Mutating a minibinder against ribosome-binding factor A

The target is ribosome-binding factor A from Actinomycetota.

Target sequence: MGVDRFPRMRRVNAIVWEVLAAEVHGLSDPRLSGVTITGVETSPDLRRAVVFFSSADMGRLEETGEGLASAAGRLQALLASQVRLKYTPRLEFRPDRGVIAGMKIEDLLMGAPTPGPGGGE

Starting binder: GEVEARVFMRASEYGEVFVTGLFSRPVSREVAREIVRRVAEKYGLEELAEEFERKPGNPTSFLFAVERPVEEAEKYSSFAVFRLRVRQ

This is the structural model for those sequences.
């Protein structure tokens, strides 16, 4: 571990994130429809990366996580082919609890009484 | 018509703020620029406009990683929808 690890790890995280966010859309698994990769945290030794995700449908988060886990090897291989890192990290997928909480708040605000009441529609 | 951008934000333990936007349909660079400007204004992420101009365009999404002090980054874990009426 180097003295200046924050800038390096930020760059690694951004590179891994950009590749995975793009590549997940190319997967045909229907469990991954609507998935969004919201961030990546890679270990300093580059052997592991936690990949945070959300879904357009919060009721399907478990299903989406299973689809990502099933695709982990393919995503790791795609990452290895596109990024020059000393190691290609193993991917661990976790739901993004903070983003999900924000989505629930946004749903409440969008559903608040406004001009043109929908009333349970 | 109208374009929606679904915007997801997450802070890392290193003070990175990951900003992902997904458009409801492909957009011109001008439409993407305006939506990014609104996101930057809403969250006080002034550097997004400069980062947008530096990167090649993607008609369906945007991705930015910006930096904040770790203590401040936590407040950026969020989701929002931006809407813009475009001529068509």
């Amino acid at each position: 571990m180097g003295v200046d690890r924050f800038p390096r790890m930020r760059r690694v995280n951004a590179i891994v994130w950009e590749v995975l966010a793009a590549e997940v859309h190319g997967l045909s698994d229907p469990r991954l429809s609507g998935v969004t990769i919201t961030g990546v945290e890679t270990s300093p030794d580059l052997r592991r990366a936690v990949v945070f995700f959300s879904s357009a449908d919060m009721g399907r988060l478990e299903e989406t996580g299973e689809g990502l886990a099933s695709a982990a090897g393919r995503l790791q291989a795609l990452l290895a082919s596109q990024v020059r890192l000393k190691y290609t990290p193993r991917l661990e997928f976790r739901p993004d609890r903070g983003v999900i909480a924000g989505m629930k708040i946004e749903d409440l605000l969008m559903g608040a009484p406004t001009p043109g009441p929908g009333g349970g529609e | 018509g109208e374009v929606e951008a679904r915007v997801f934000m997450r802070a890392s333990e290193y003070g990175e703020v990951f900003v992902t936007g997904l458009f409801s349909r492909p957009v011109s660079r001008e439409v993407a620029r305006e939506i990014v400007r609104r996101v930057a204004e809403k969250y006080g992420l002034e550097e997004l406009a400069e980062e947008f101009e530096r990167k090649p365009g993607n008609p369906t999404s945007f991705l930015f990683a910006v930096e904040r002090p770790v203590e401040e980054a936590e407040k950026y874990s969020s989701f929002a929808v931006f809407r813009l009426r475009v001529r068509q």

All structures and binding outcomes here are predictions from modelled interfaces, not measurements.

Candidate 1. E67R reverses the charge of a binder glutamate in strand 3 that forms a salt bridge with target R10. The modelled interface deteriorates. The arginine pairs with target D4 but also sits near target R10, so a favorable charge pair has probably become a repulsive one.

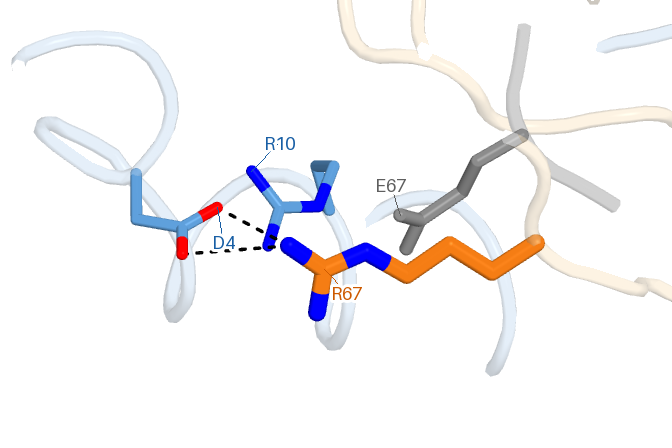
E67R beside target D4 and R10, with the old side chain gray, the new one orange and target residues blue. In every panel, a dashed line is a polar contact in that particular model; the discussion ignores those that don't recur across predictions.

Candidate 2. E13K changes a binder loop glutamate that makes a backbone hydrogen bond to target E41, with their negative charges close together. The calculation favors it, and it becomes the current lead. The hydrogen bond stays and no salt bridge appears, so the likely benefit is relief from repulsion.

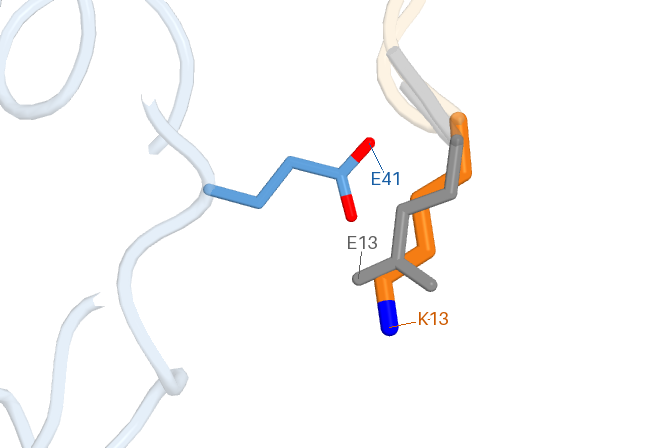
E13K with target E41.

Candidate 3. L63I swaps a strand 3 leucine that rests against target W17 and A21. This is expected to be a much weaker binder. Isoleucine touches target W17 and E18, while binder F18 loses target N13 and binder K55 loses its salt bridge to target E18. Branching next to the backbone may disturb the fit against this helix.

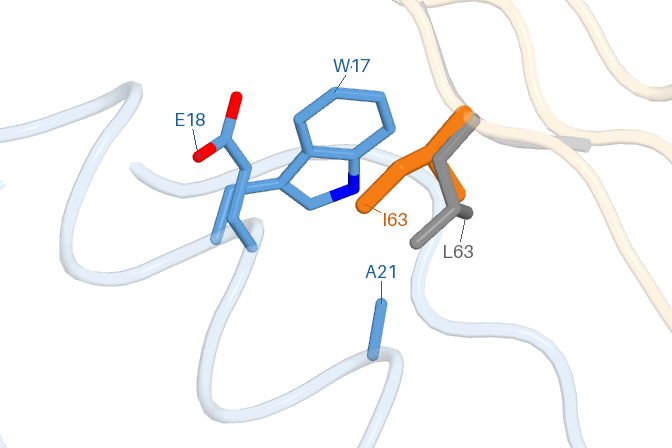
L63I with target W17, E18 and A21.

Candidate 4. L63Y puts an aromatic ring in place of that same leucine beside target W17 and A21. The calculation strongly disfavors it. No reliable complex emerges, perhaps because tyrosine is too bulky for the space.

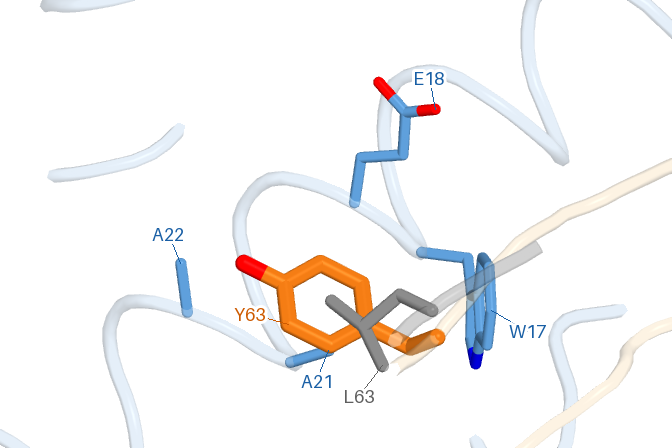
L63Y with target W17, E18, A21 and A22.

Candidate 5. L22K replaces a strand 2 leucine that only grazes target T36. The modelled interface improves greatly, making this the current lead. Lysine lies against target T36 and hydrogen-bonds to it and to the backbone of V35. Those bonds suit a polar strand edge, but the gain could also come from removing a poorly placed leucine.

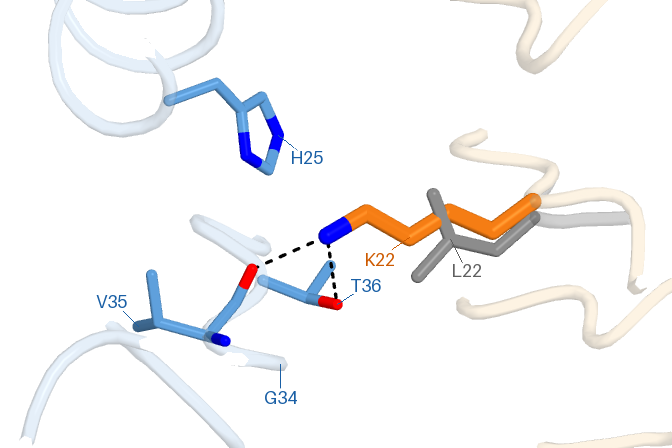
L22K with target H25, G34, V35 and T36.

Candidate 6. F79P removes a strand 4 phenylalanine lying along target G102, M103 and E106. By the model, the result is far less likely to bind. Proline touches only target V99, and new contacts from binder R38 to target L108 and binder K42 to target E106 do not compensate. The ring probably covers this helix well, helped by the glycine's lack of a side chain, and proline may also distort the strand.

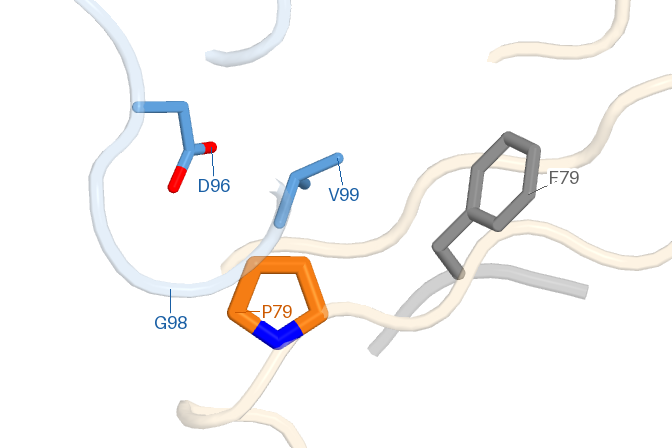
F79P with target D96, G98 and V99, the old binder overlaid on the new pose.

Candidate 7. L63A shortens the leucine that contacts target W17 and A21, while A80E changes a strand 4 alanine with no consistent target contact. Together they are strongly disfavored by the calculation. A63 keeps only target W17, and E80 makes no lasting contact. This candidate alone cannot tell us which mutation is responsible.

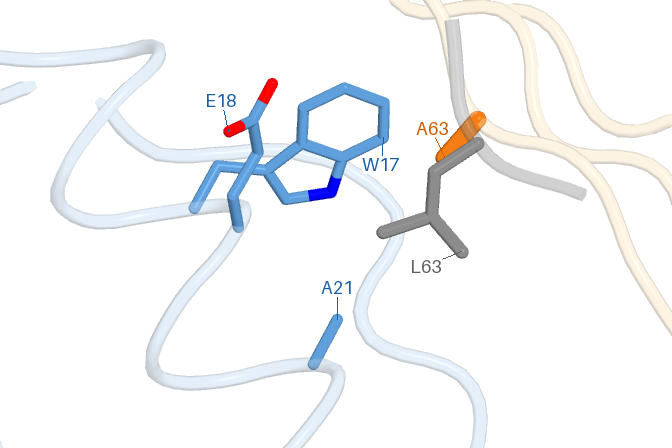
L63A with target W17, E18 and A21.

Candidate 8. R10L removes the binder's strand 1 arginine, which touches target T38 and F52 and forms a salt bridge with D96. K13N changes the loop residue whose backbone bonds to target E41. The pair is expected to bind much more weakly, and the model finds no dependable arrangement. Losing the salt bridge is a plausible cause, though neither mutation is isolated.

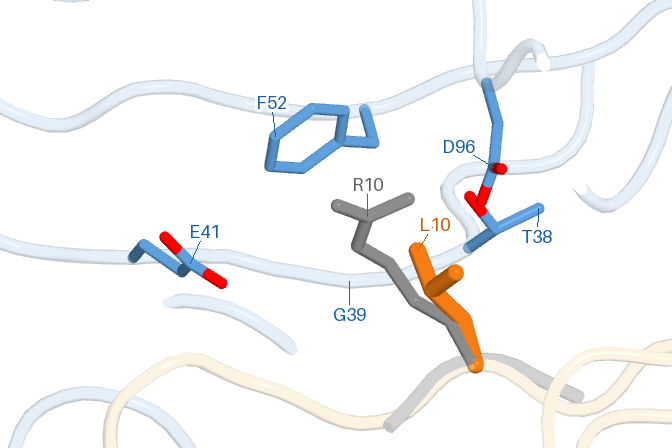
R10L with target T38, G39, E41, F52 and D96, the variant placed on the earlier design's pose.

Candidate 9. E16Q neutralizes a strand 2 glutamate that touches target R10 and hydrogen-bonds to N13. K75E reverses the charge of a loop residue with no regular target contact. The modelled interface improves, and both mutations enter the current lead. Q16 keeps the N13 bond and adds one to the backbone of target R10, since an amide can donate hydrogen bonds as well as accept them. Binder S77 gains a bond to target D96, while E75 sits near the like charge of target E41. The new bonds may explain the gain, but neither mutation can take the credit alone.

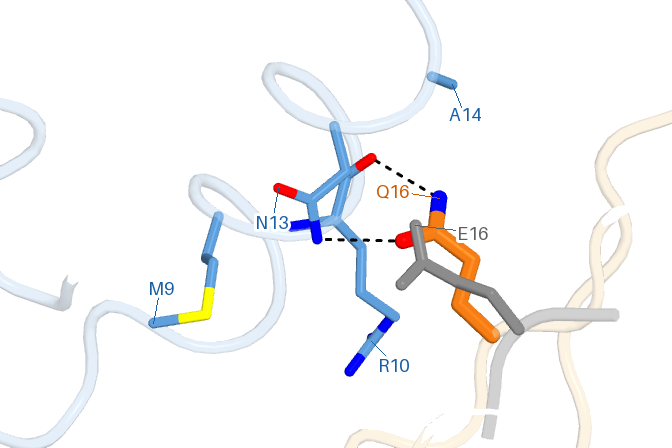
E16Q with target M9, R10, N13 and A14.

Candidate 10. E67Y trades the glutamate paired with target R10 for tyrosine. The calculation disfavors this heavily and yields no trustworthy pose. An aromatic ring can stack with arginine, but here that apparently cannot replace the salt bridge.

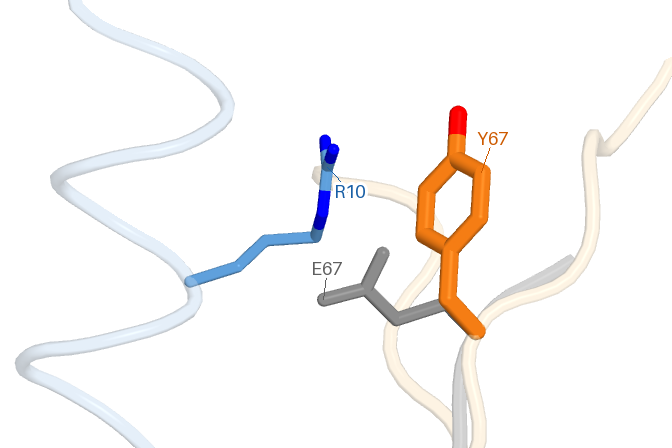
E67Y with target R10, the variant placed on the earlier design's pose.

Candidate 11. E67Q keeps the shape of the glutamate facing target R10 but removes its charge. This variant is far less likely to bind, by the model, and its placement is uncertain. Because glutamine is so similar in size, the result points to the negative charge itself.

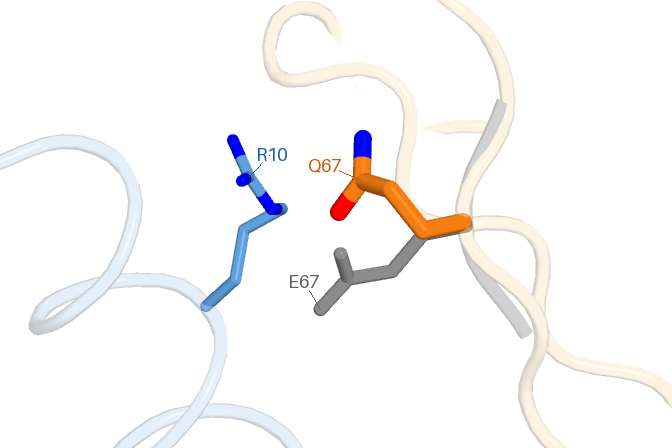
E67Q with target R10, the variant placed on the earlier design's pose.

Candidate 12. E67V puts a short hydrophobic side chain where the glutamate meets target R10. The modelled interface deteriorates sharply, with no convincing complex. Every replacement tried here gives up the acid, which is probably their shared problem.

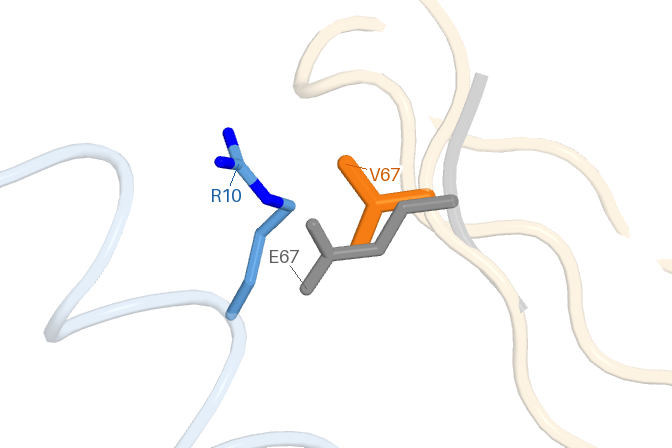
E67V with target R10, the variant placed on the earlier design's pose.

Candidate 13. R10G strips away the binder arginine that contacts target F52 and D96, and F79L shrinks the ring lying over target V99, G102, M103 and E106. A much weaker binder is expected. The pose shifts: G10 only brushes target T38, D96 and V99, while L79 touches M103 and makes a backbone bond with K104. Binder F8 leaves target V99 for S54 and S55. Two likely anchors change at once, so their shares of the loss are unknown.

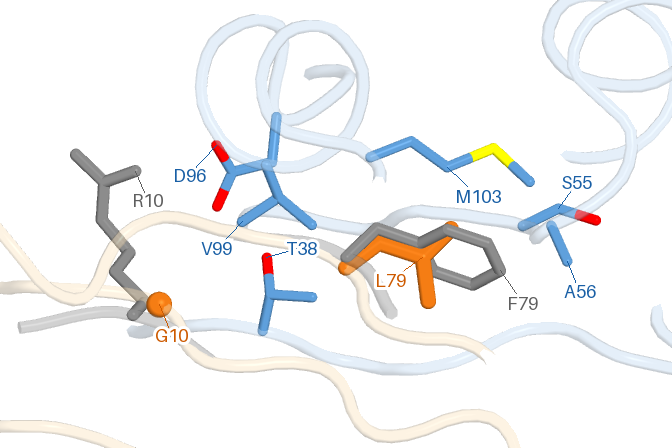
F79L and R10G with target T38, S55, A56, D96, V99 and M103, the old binder overlaid on the new pose.

Candidate 14. L63A now comes alone, at a leucine that touches just target W17 in the current lead. The modelled interface is essentially unchanged, and the lead keeps leucine. Alanine still reaches W17, so a small side chain seems sufficient. That casts suspicion on A80E in candidate 7, although the background sequence differs.

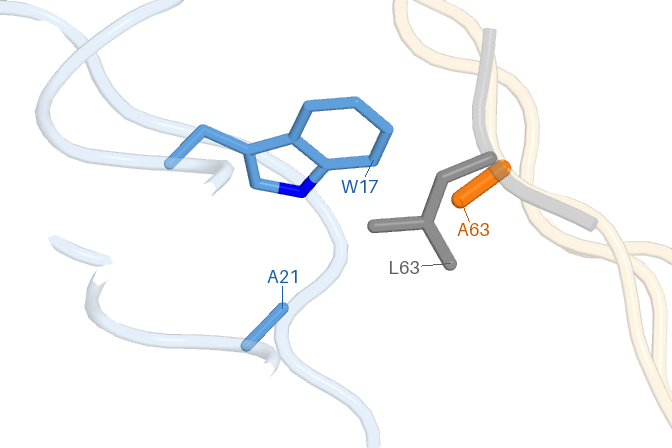
L63A with target W17 and A21.

Candidate 15. F64I changes a strand 3 phenylalanine in marginal contact with target W17. The calculation strongly disfavors it. Isoleucine has the same faint contact, so the interface does not explain the loss. The ring may instead support the binder's own fold.

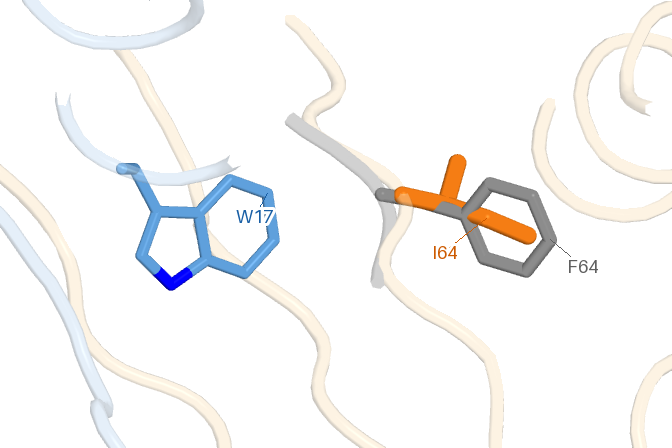
F64I with target W17, the old binder overlaid on the new pose.

Candidate 16. L63I returns on the current lead, replacing the leucine against target W17. Binding is much less likely, by the model. Isoleucine again touches target W17 and E18. Binder T20 gains a bond to the backbone of target I37, while binder K22 loses its bond to target T36. Since alanine is tolerated, awkward shape is a likelier cause than lost contact area.

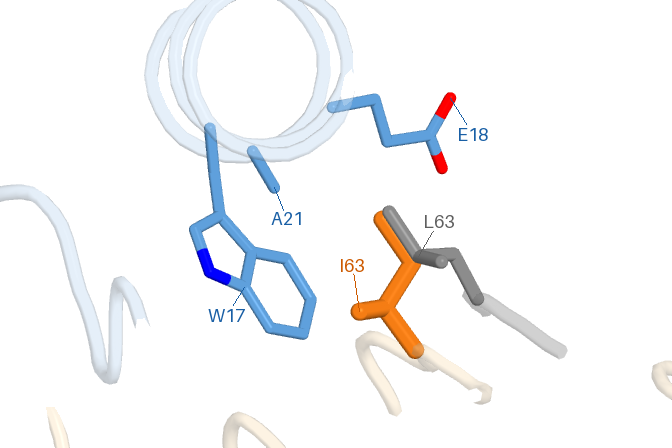
L63I with target W17, E18 and A21.

Candidate 17. K22A removes the lysine that hydrogen-bonds to target T36 and the V35 backbone. The calculation has no real preference, so lysine stays. Alanine makes no persistent target contact, which suggests that those bonds are dispensable and that candidate 5 gained largely by losing leucine.

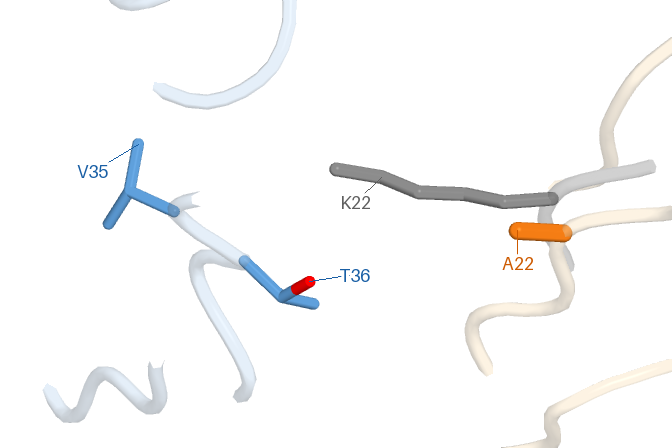
K22A with target V35 and T36.

Candidate 18. K22H offers histidine in place of the lysine at target V35 and T36. Expected binding is about the same, and the current lead stands. Histidine retains only the hydrogen bond to T36, consistent with a position that accepts several side chains.

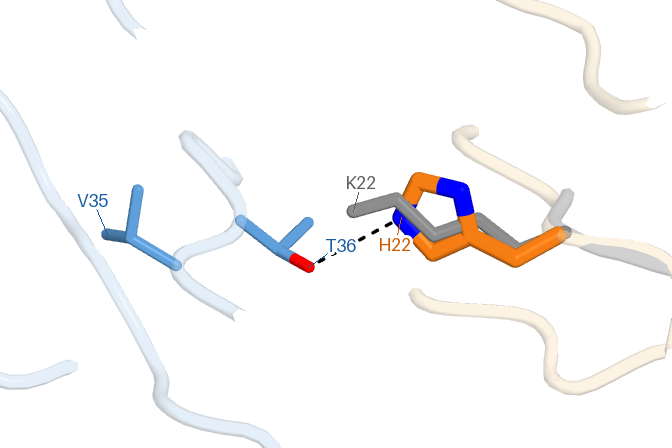
K22H with target V35 and T36.

Candidate 19. F8L replaces a strand 1 phenylalanine nestled against target T36, T38 and V99. The modelled interface holds roughly steady, and the mutation is not carried forward. Leucine touches the same residues, so this patch seems to need hydrophobic cover without requiring a ring.

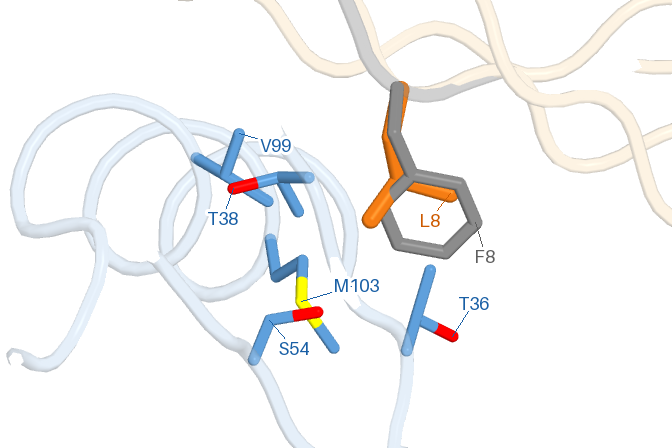
F8L with target T36, T38, S54, V99 and M103.

The best design overall is candidate 9, carrying E13K, E16Q, L22K and K75E. Its interface is predicted with confidence, and it is expected to be a much stronger binder than the starting design.

Final binder: GEVEARVFMRASKYGQVFVTGKFSRPVSREVAREIVRRVAEKYGLEELAEEFERKPGNPTSFLFAVERPVEEAEEYSSFAVFRLRVRQ

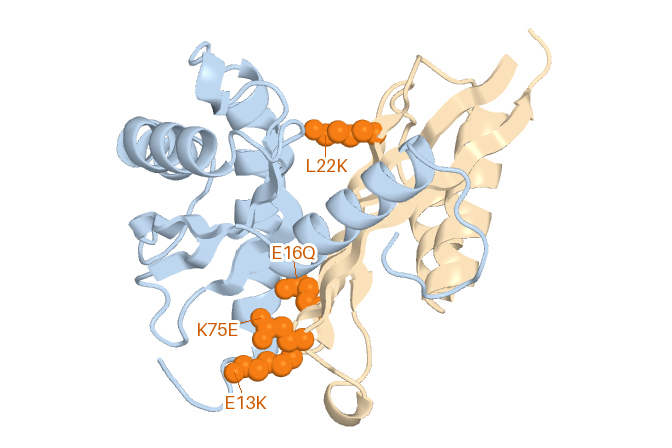
The final complex, target pale blue and binder pale orange, with side chains that differ from the start as orange spheres.

For this target, the predictions favor an acid at binder position 67, facing target R10, and phenylalanine at 79, over the helix around target G102 and M103. They also support keeping binder R10 against target D96, although it was only changed alongside other mutations. Binder position 8 takes phenylalanine or leucine over target T36, T38 and V99, and position 63 takes leucine or alanine against target W17. Binder Y14 and F18, never mutated, cover target F6 and M9, and N13 and W17, respectively. Q16 and E75 are favored as a pair.

The predictions argue against glutamate at binder position 13, near target E41, and against leucine at 22, where lysine, alanine and histidine do about equally well. They also disfavor isoleucine or tyrosine at 63, proline at 79, and isoleucine in place of F64, even though that residue hardly meets the target.